The target was a bacterial protein annotated as containing an (S)-ureidoglycine aminohydrolase cupin domain, and the binder was a nanobody.

Target sequence: MPNDNAARVLHVSVVDAPLEPAPIPAQDIVSGAPEAFVTLLWRNEEGTLFNGVWHCTPGTFYLDHPDETVAFIEGRATVTPEGGEPVELTAGDAGFFPNGTRVLWEVHETVRKAFHNHDPNGRLLAGG

Starting nanobody: EVQLVESGGGLVQAGGSLRLSCVASGIDISNDLLAWYRQPPGNERDWVATIQRSGTAYADSVKGRFTVSRDNAKNTLYLQMNSLEPEDTATYYCWDLWYQIWGQGTLVTVSS

The site on the target comprised a proline-rich loop from Glu20 to Pro25, helical Gln27 and Asp28, strand residues including Leu40, Arg43 and Phe50, and a loop from Arg123 to Leu125. Numbering runs sequentially along each chain, without an antibody scheme. The structures and binding effects described here, however plausible, were computed and not measured. Each variant was made from the best design so far, called the parent, and all mutations were in the binder.

The first variant was Trp98Ser, in CDR3. The tryptophan lay against target Leu40, Arg43, Gly47, Phe50, Arg123 and Leu125, and its backbone hydrogen-bonded to Arg43. In this variant, the predicted bond with the target was weaker than in the parent. The complex could not be modelled reliably, suggesting that serine was too small and polar to replace the ring.

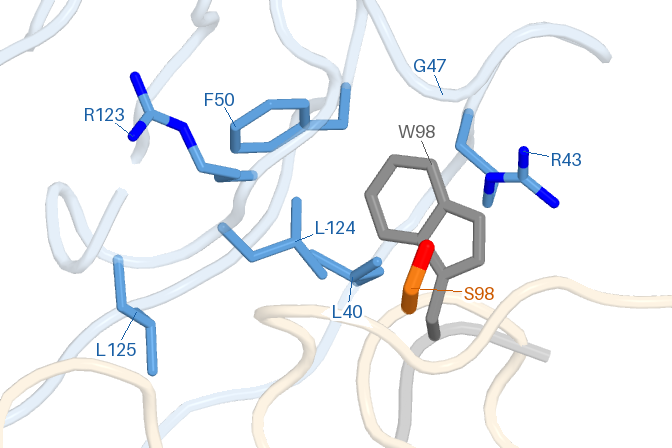
Trp98Ser is shown with target Leu40, Arg43, Phe50 and Leu125, with the old side chain gray, the new one orange and the target's residues blue. Throughout, dashed lines are the polar contacts of just the one model drawn; a bond that most other predictions lack is treated as absent in the text.

Ser54Arg changed a CDR2 residue that rested on target Pro25. With this mutation made, binding was predicted to be better. Arginine kept the proline contact and added a salt bridge to target Asp28, probably because it offered both the reach and the complementary charge. This variant became the parent.

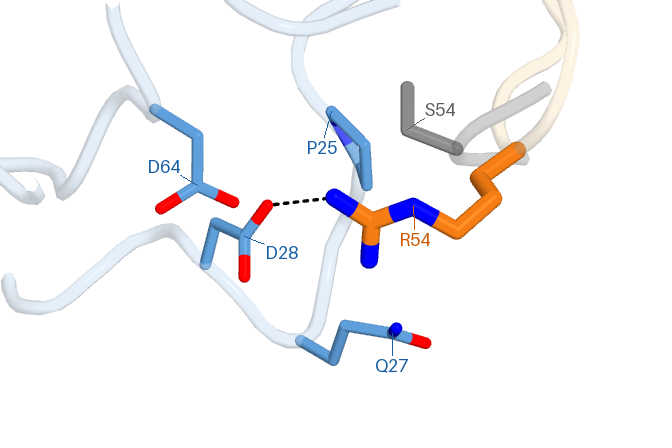
Ser54Arg is shown with target Pro25, Gln27, Asp28 and Asp64.

Arg54Ile replaced that arginine, which spanned target Pro25 and Asp28, with a branched hydrocarbon. Under this mutation, computed affinity went down. Isoleucine only grazed target Gln27, and the framework's Tyr37 lost its hydrogen bond to target Glu20. Hydrophobic bulk was apparently no substitute for a long, charged side chain, and Arg54 stayed.

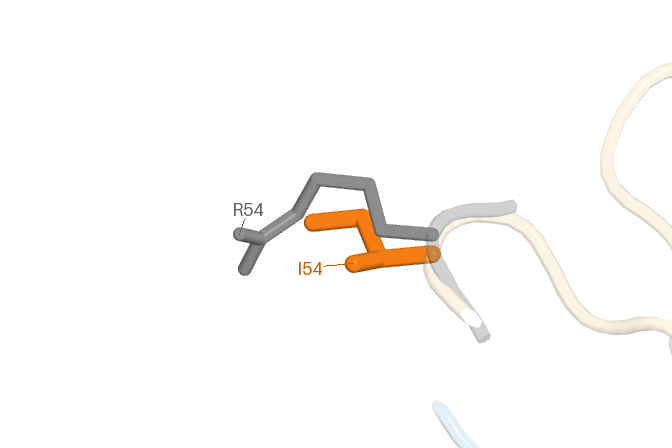
Arg54Ile is shown with the old binder overlaid on the new pose.

Asp32Ala removed a CDR1 carboxylate that had paired with target Arg123 in the starting design but had no steady partner in the parent. The predicted direction of binding was downward. Alanine made no steady contact either, and binder Gln52 lost touch with target Gly128. These contacts did not clearly explain the decline, and Asp32 was kept.

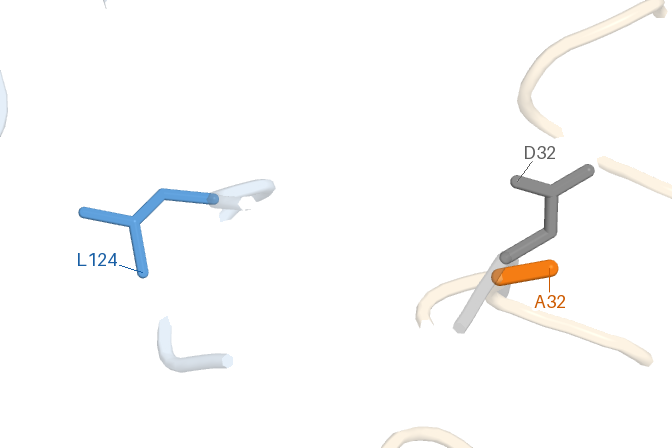
Asp32Ala is shown with target Leu124.

Leu33Arg/Leu97Gln altered a CDR1 leucine resting on target Ala22 and a CDR3 leucine that skirted target Glu20, Val38 to Leu40, and Leu125. Incorporating the pair was predicted to leave affinity about the same. Arg33 still met Ala22, perhaps through its aliphatic stem, and Gln97 remained marginal. Neither mutation was carried forward.

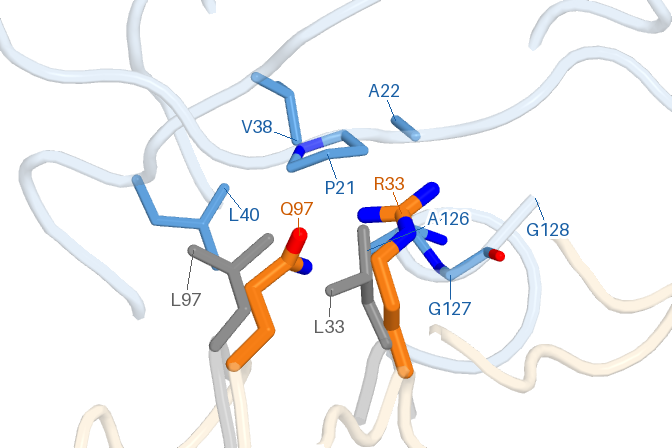
Leu33Arg/Leu97Gln is shown with target Pro21, Ala22, Val38 and Leu40.

Gln52Tyr/Trp98Phe changed a CDR2 glutamine touching target Ala22, Pro23 and Gly128, and the tryptophan touching target Leu40, Arg43, Gly47 and Phe50. With both in place, the binder was predicted to outbind the parent. Tyr52 kept the glutamine's contacts, reached target Leu125 and hydrogen-bonded to its backbone. Phe98 occupied much the same patch as tryptophan, and binder Trp95 gained a hydrogen bond to target Glu20. Credit could not be divided on this evidence, and both mutations entered the parent.

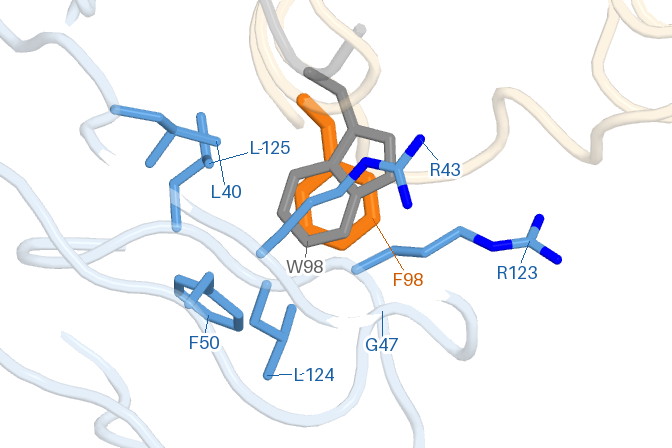
Trp98Phe is shown with target Leu40, Arg43, Phe50 and Arg123.

Gly55Asp added a charged side chain where CDR2 only brushed target Pro23 and Pro25. In this variant, the modelled bond with the target was far weaker. No dependable binding arrangement emerged. A carboxylate was probably costly to bury against the prolines, and the variant was discarded.

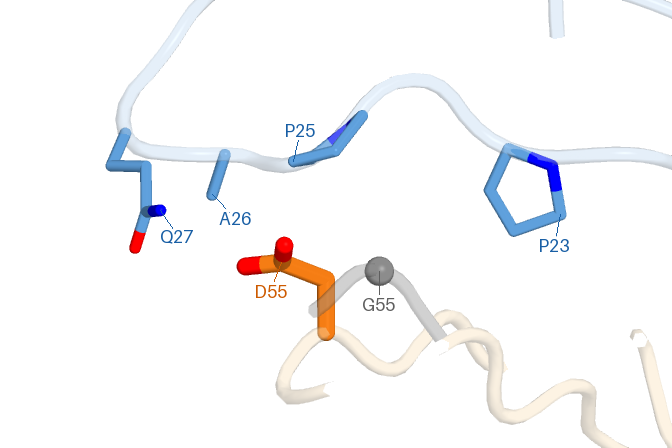
Gly55Asp is shown with target Pro23, Pro25, Ala26 and Gln27.

Tyr52Asn/Arg54Ser shortened the tyrosine lying between the target's proline-rich loop and Leu125, and the arginine that met target Pro25, Gln27 and Asp28. With these mutations made, binding was expected to be much poorer. Asn52 scarcely reached Pro25, while Ser54 offered only a backbone hydrogen bond to Gln27. Losing the ring and the salt bridge together was the likely cause, and the parent stood.

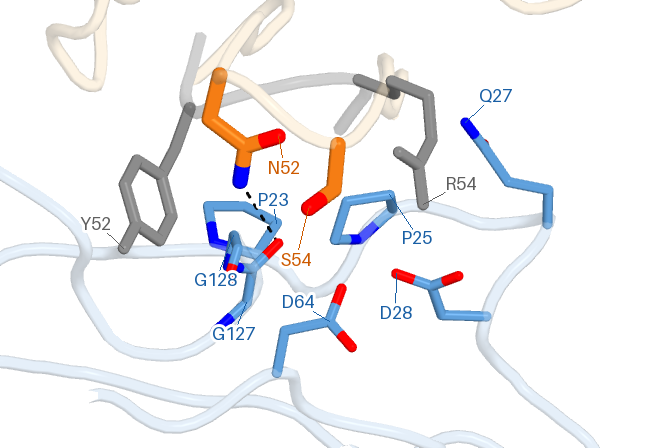
Tyr52Asn/Arg54Ser is shown with target Pro23, Pro25, Gln27 and Asp28.

Trp95His changed a CDR3 residue that both leaned on and hydrogen-bonded to target Glu20. Under this mutation, predicted affinity fell. Histidine kept the hydrogen bond but not the packing. CDR2 contacts also rearranged, with Tyr52 losing its bond to target Leu125 and Arg54 gaining a salt bridge to target Asp64. The larger ring seemed to supply more than a hydrogen bond, and it was retained.

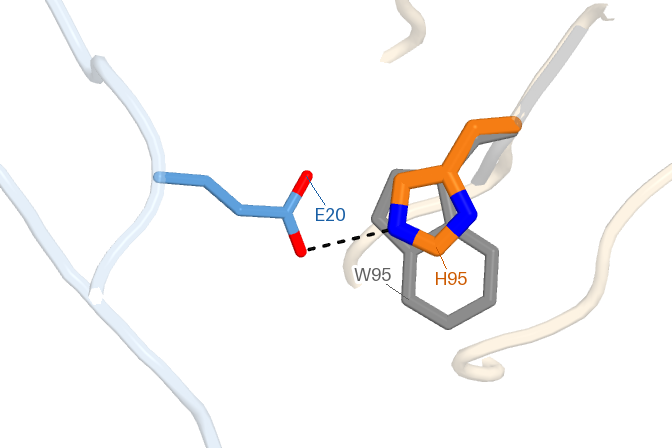
Trp95His is shown with target Glu20.

Phe98Asn/Tyr99Ala removed neighbouring CDR3 rings. Phe98 touched target Arg43, Gly47, Phe50 and Arg123, while Tyr99 lay against Arg43 and hydrogen-bonded to Arg123. The computed trend in binding was steeply downward. The binder could not be placed with confidence, plausibly because much of its packing surface had gone. The pair was rejected.

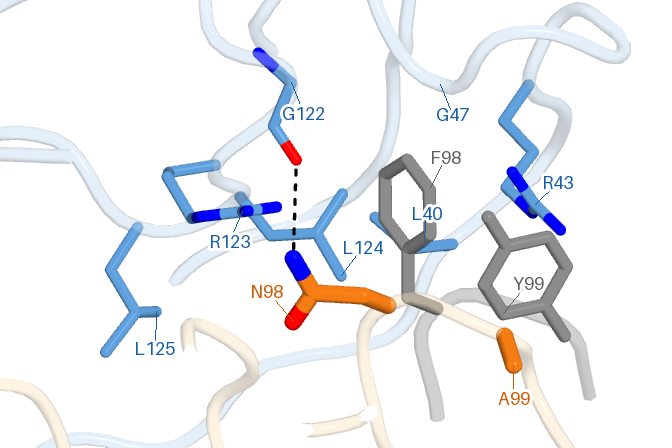
Phe98Asn/Tyr99Ala is shown with target Leu40, Arg43, Gly47 and Arg123.

Gly55Ala added a methyl group at the glycine in loose contact with target Pro23 and Pro25. Incorporating it was predicted to boost affinity. Alanine nestled against target Pro23, Ile24 and Pro25, and binder Tyr52 gained a hydrogen bond to the backbone of target Arg123. The methyl probably filled a small nonpolar gap that had not suited aspartate. This variant became the parent.

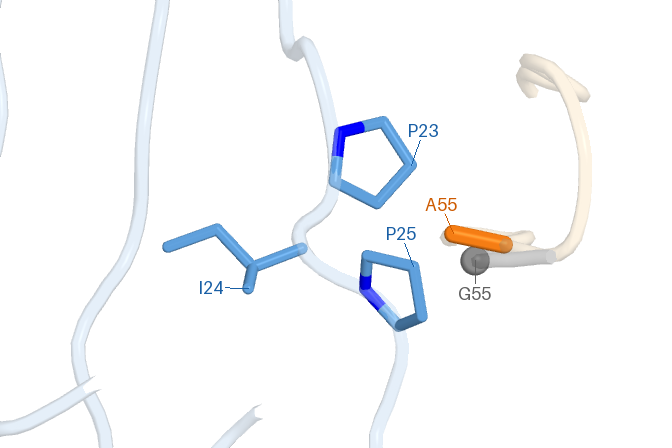
Gly55Ala is shown with target Pro23, Ile24 and Pro25.

Tyr52Arg/Ala57Arg put positive charges into CDR2, where Tyr52 bonded to the backbone of target Arg123 and Leu125, and Ala57 rested on target Pro23. With these in place, the binder was predicted to underperform the parent. It adopted a different pose, with Arg52 paired to target Asp119 and Arg57 paired to target Asp28 but close to the like-charged target Arg102. The new salt bridges apparently did not repay the loss of the original fit, and neither mutation was kept.

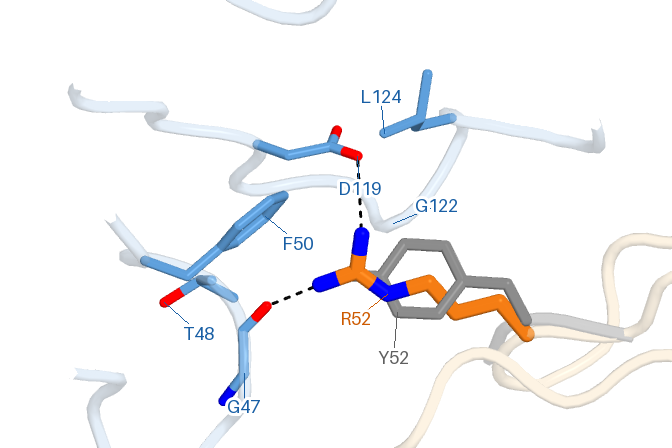
Tyr52Arg is shown with target Gly47, Phe50, Asp119 and Gly122, the old binder overlaid on the new pose.

Ala57Met/Tyr99Trp enlarged the alanine on target Pro23 and the tyrosine engaging target Arg43 and Arg123. In this variant, the predicted bond with the target was weaker. Met57 extended to target Pro21, but Trp99 retained only Arg43, and binder Arg54 left target Pro25. Loss of the tyrosine's hydrogen bond to Arg123 may have mattered, although neither mutation was tested alone. The parent was unchanged.

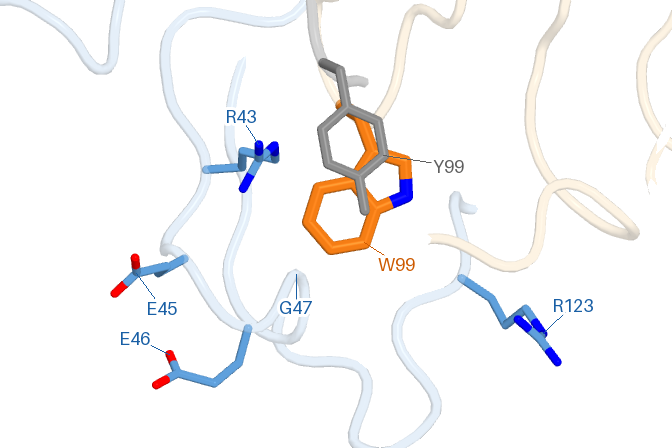
Tyr99Trp is shown with target Arg43, Glu45, Glu46 and Arg123.

Leu33Tyr/Phe98Leu changed the leucine touching target Ala22 and Leu125, and the phenylalanine set among target Leu40, Arg43, Phe50, Arg123 and Leu125. With both made, binding was expected to be far poorer. The pose shifted. Tyr33 bonded to the backbone of target Pro21, but neither new residue held Leu125, and CDR2 lost contacts with target Pro23, Pro25 and Arg123. Either mutation could have unseated the binder, and both were dropped.

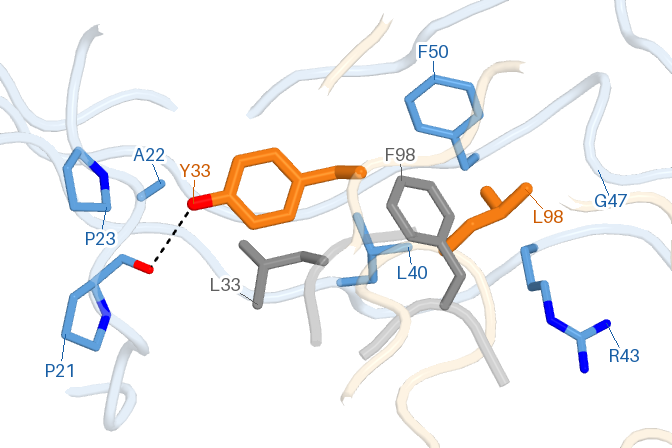
Leu33Tyr/Phe98Leu is shown with target Pro21, Ala22, Arg43 and Phe50.

Phe98Leu was then made alone, removing the ring from that same patch. Under this mutation, computed affinity dropped sharply. Leucine kept the backbone hydrogen bond to target Arg43 and touched target Leu124, but lost Leu40, Phe50, Arg123 and Leu125. Hydrophobicity alone seemed insufficient where a broad, flat ring had fitted. Phe98 remained.

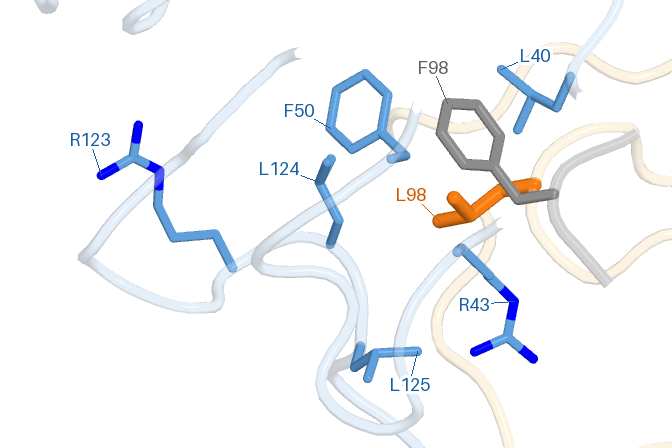
Phe98Leu is shown with target Leu40, Arg43, Phe50 and Leu124.

Arg54Asn/Phe98Tyr replaced the arginine paired with target Asp28 and added a hydroxyl to the ring beside target Leu40 and Phe50. The predicted direction of binding was downward. Asn54 lost the salt bridge, and Tyr98 left the parent's nonpolar contacts, touching target Leu124 and bonding to the backbone of target Gly47. Either change might have been responsible, and neither was adopted.

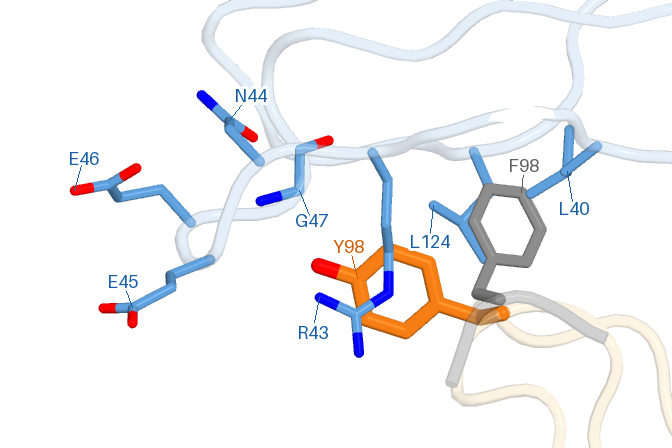
Phe98Tyr is shown with target Leu40, Arg43, Gly47 and Leu124.

Leu97Asn/Phe98Leu changed the leucine on target Leu40 and the adjacent ring, which reached from Leu40 to Leu125. Incorporating the pair was predicted to reduce affinity. In a shifted pose, Asn97 hydrogen-bonded to target Glu20, Thr39 and the Leu40 backbone, while Leu98 touched only target Arg43. CDR1 traded its former contacts for bonds to target Arg43 and Glu45. The new polar contacts may have softened the loss seen with Phe98Leu alone, but the parent stood.

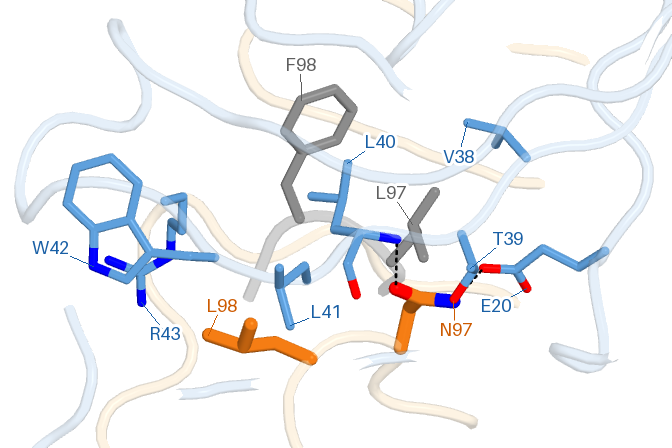
Leu97Asn/Phe98Leu is shown with target Glu20, Thr39, Leu40 and Arg43.

Tyr52Gln restored the starting residue where tyrosine lay against target Leu125 and bonded to the backbone there and at Arg123. With glutamine in place, the binder was predicted to fall short of the parent. Gln52 bonded to the backbone of target Pro23 instead, and binder Phe98 lost target Phe50. This isolated a benefit of tyrosine, probably its reach to the Leu125 loop, and Tyr52 was kept.

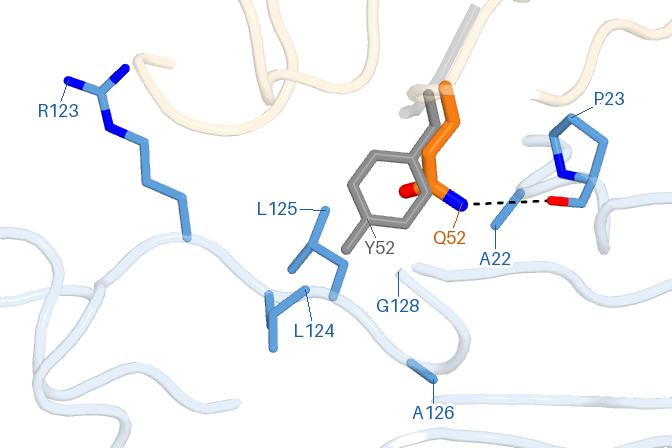
Tyr52Gln is shown with target Ala22, Pro23, Arg123 and Leu125.

Leu33Ser shortened the CDR1 side chain that bridged target Ala22 and Leu125. In this variant, the modelled bond with the target was much weaker. Serine lost Ala22 and hardly reached Leu125. Since arginine had been tolerated alongside Leu97Gln, the position appeared to need enough aliphatic length to cover Ala22. Leu33 was retained.

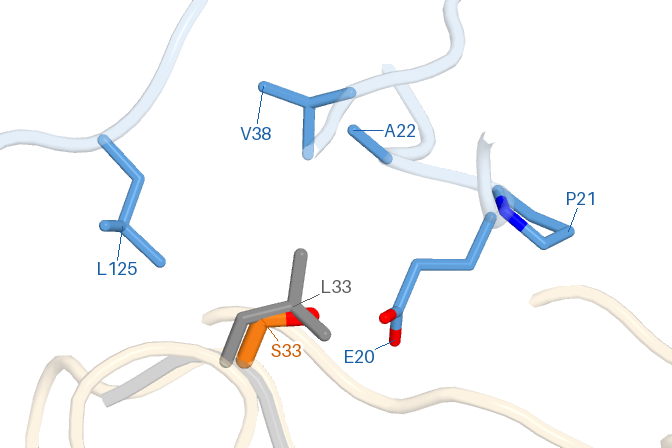
Leu33Ser is shown with target Pro21, Ala22, Val38 and Leu125.

The best design overall carried Gln52Tyr/Ser54Arg/Gly55Ala/Trp98Phe. It was predicted to bind far better than the starting nanobody, through a confidently modelled interface.

Final sequence: EVQLVESGGGLVQAGGSLRLSCVASGIDISNDLLAWYRQPPGNERDWVATIYRRATAYADSVKGRFTVSRDNAKNTLYLQMNSLEPEDTATYYCWDLFYQIWGQGTLVTVSS

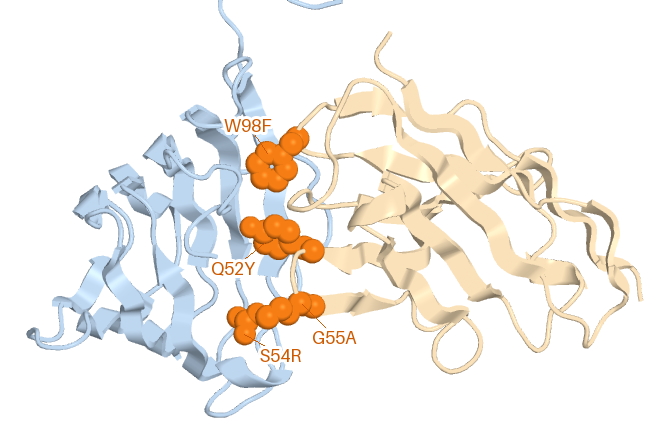
The whole final complex is shown with the target pale blue, the binder pale orange and the side chains that differ from the start as orange spheres.

For this target, the predictions favored an aromatic ring at binder position 98, against target Leu40, Arg43, Phe50 and Leu125. Phenylalanine served in the best design, although it was never compared with tryptophan in isolation. In CDR2 they favored tyrosine at 52 to reach the backbone of target Arg123 and Leu125, arginine at 54 to pair with target Asp28, and a small nonpolar alanine at 55 against the prolines. They also supported keeping the binder's Leu33 over target Ala22, Trp95 at target Glu20 and Asp32 near target Arg123, with less direct evidence for Tyr99. The changes to avoid were a small or aliphatic residue at 98, a short polar one at 33, a carboxylate at 55 and loss of the charge at 54. New polar contacts that came with a displaced pose did not improve predicted binding.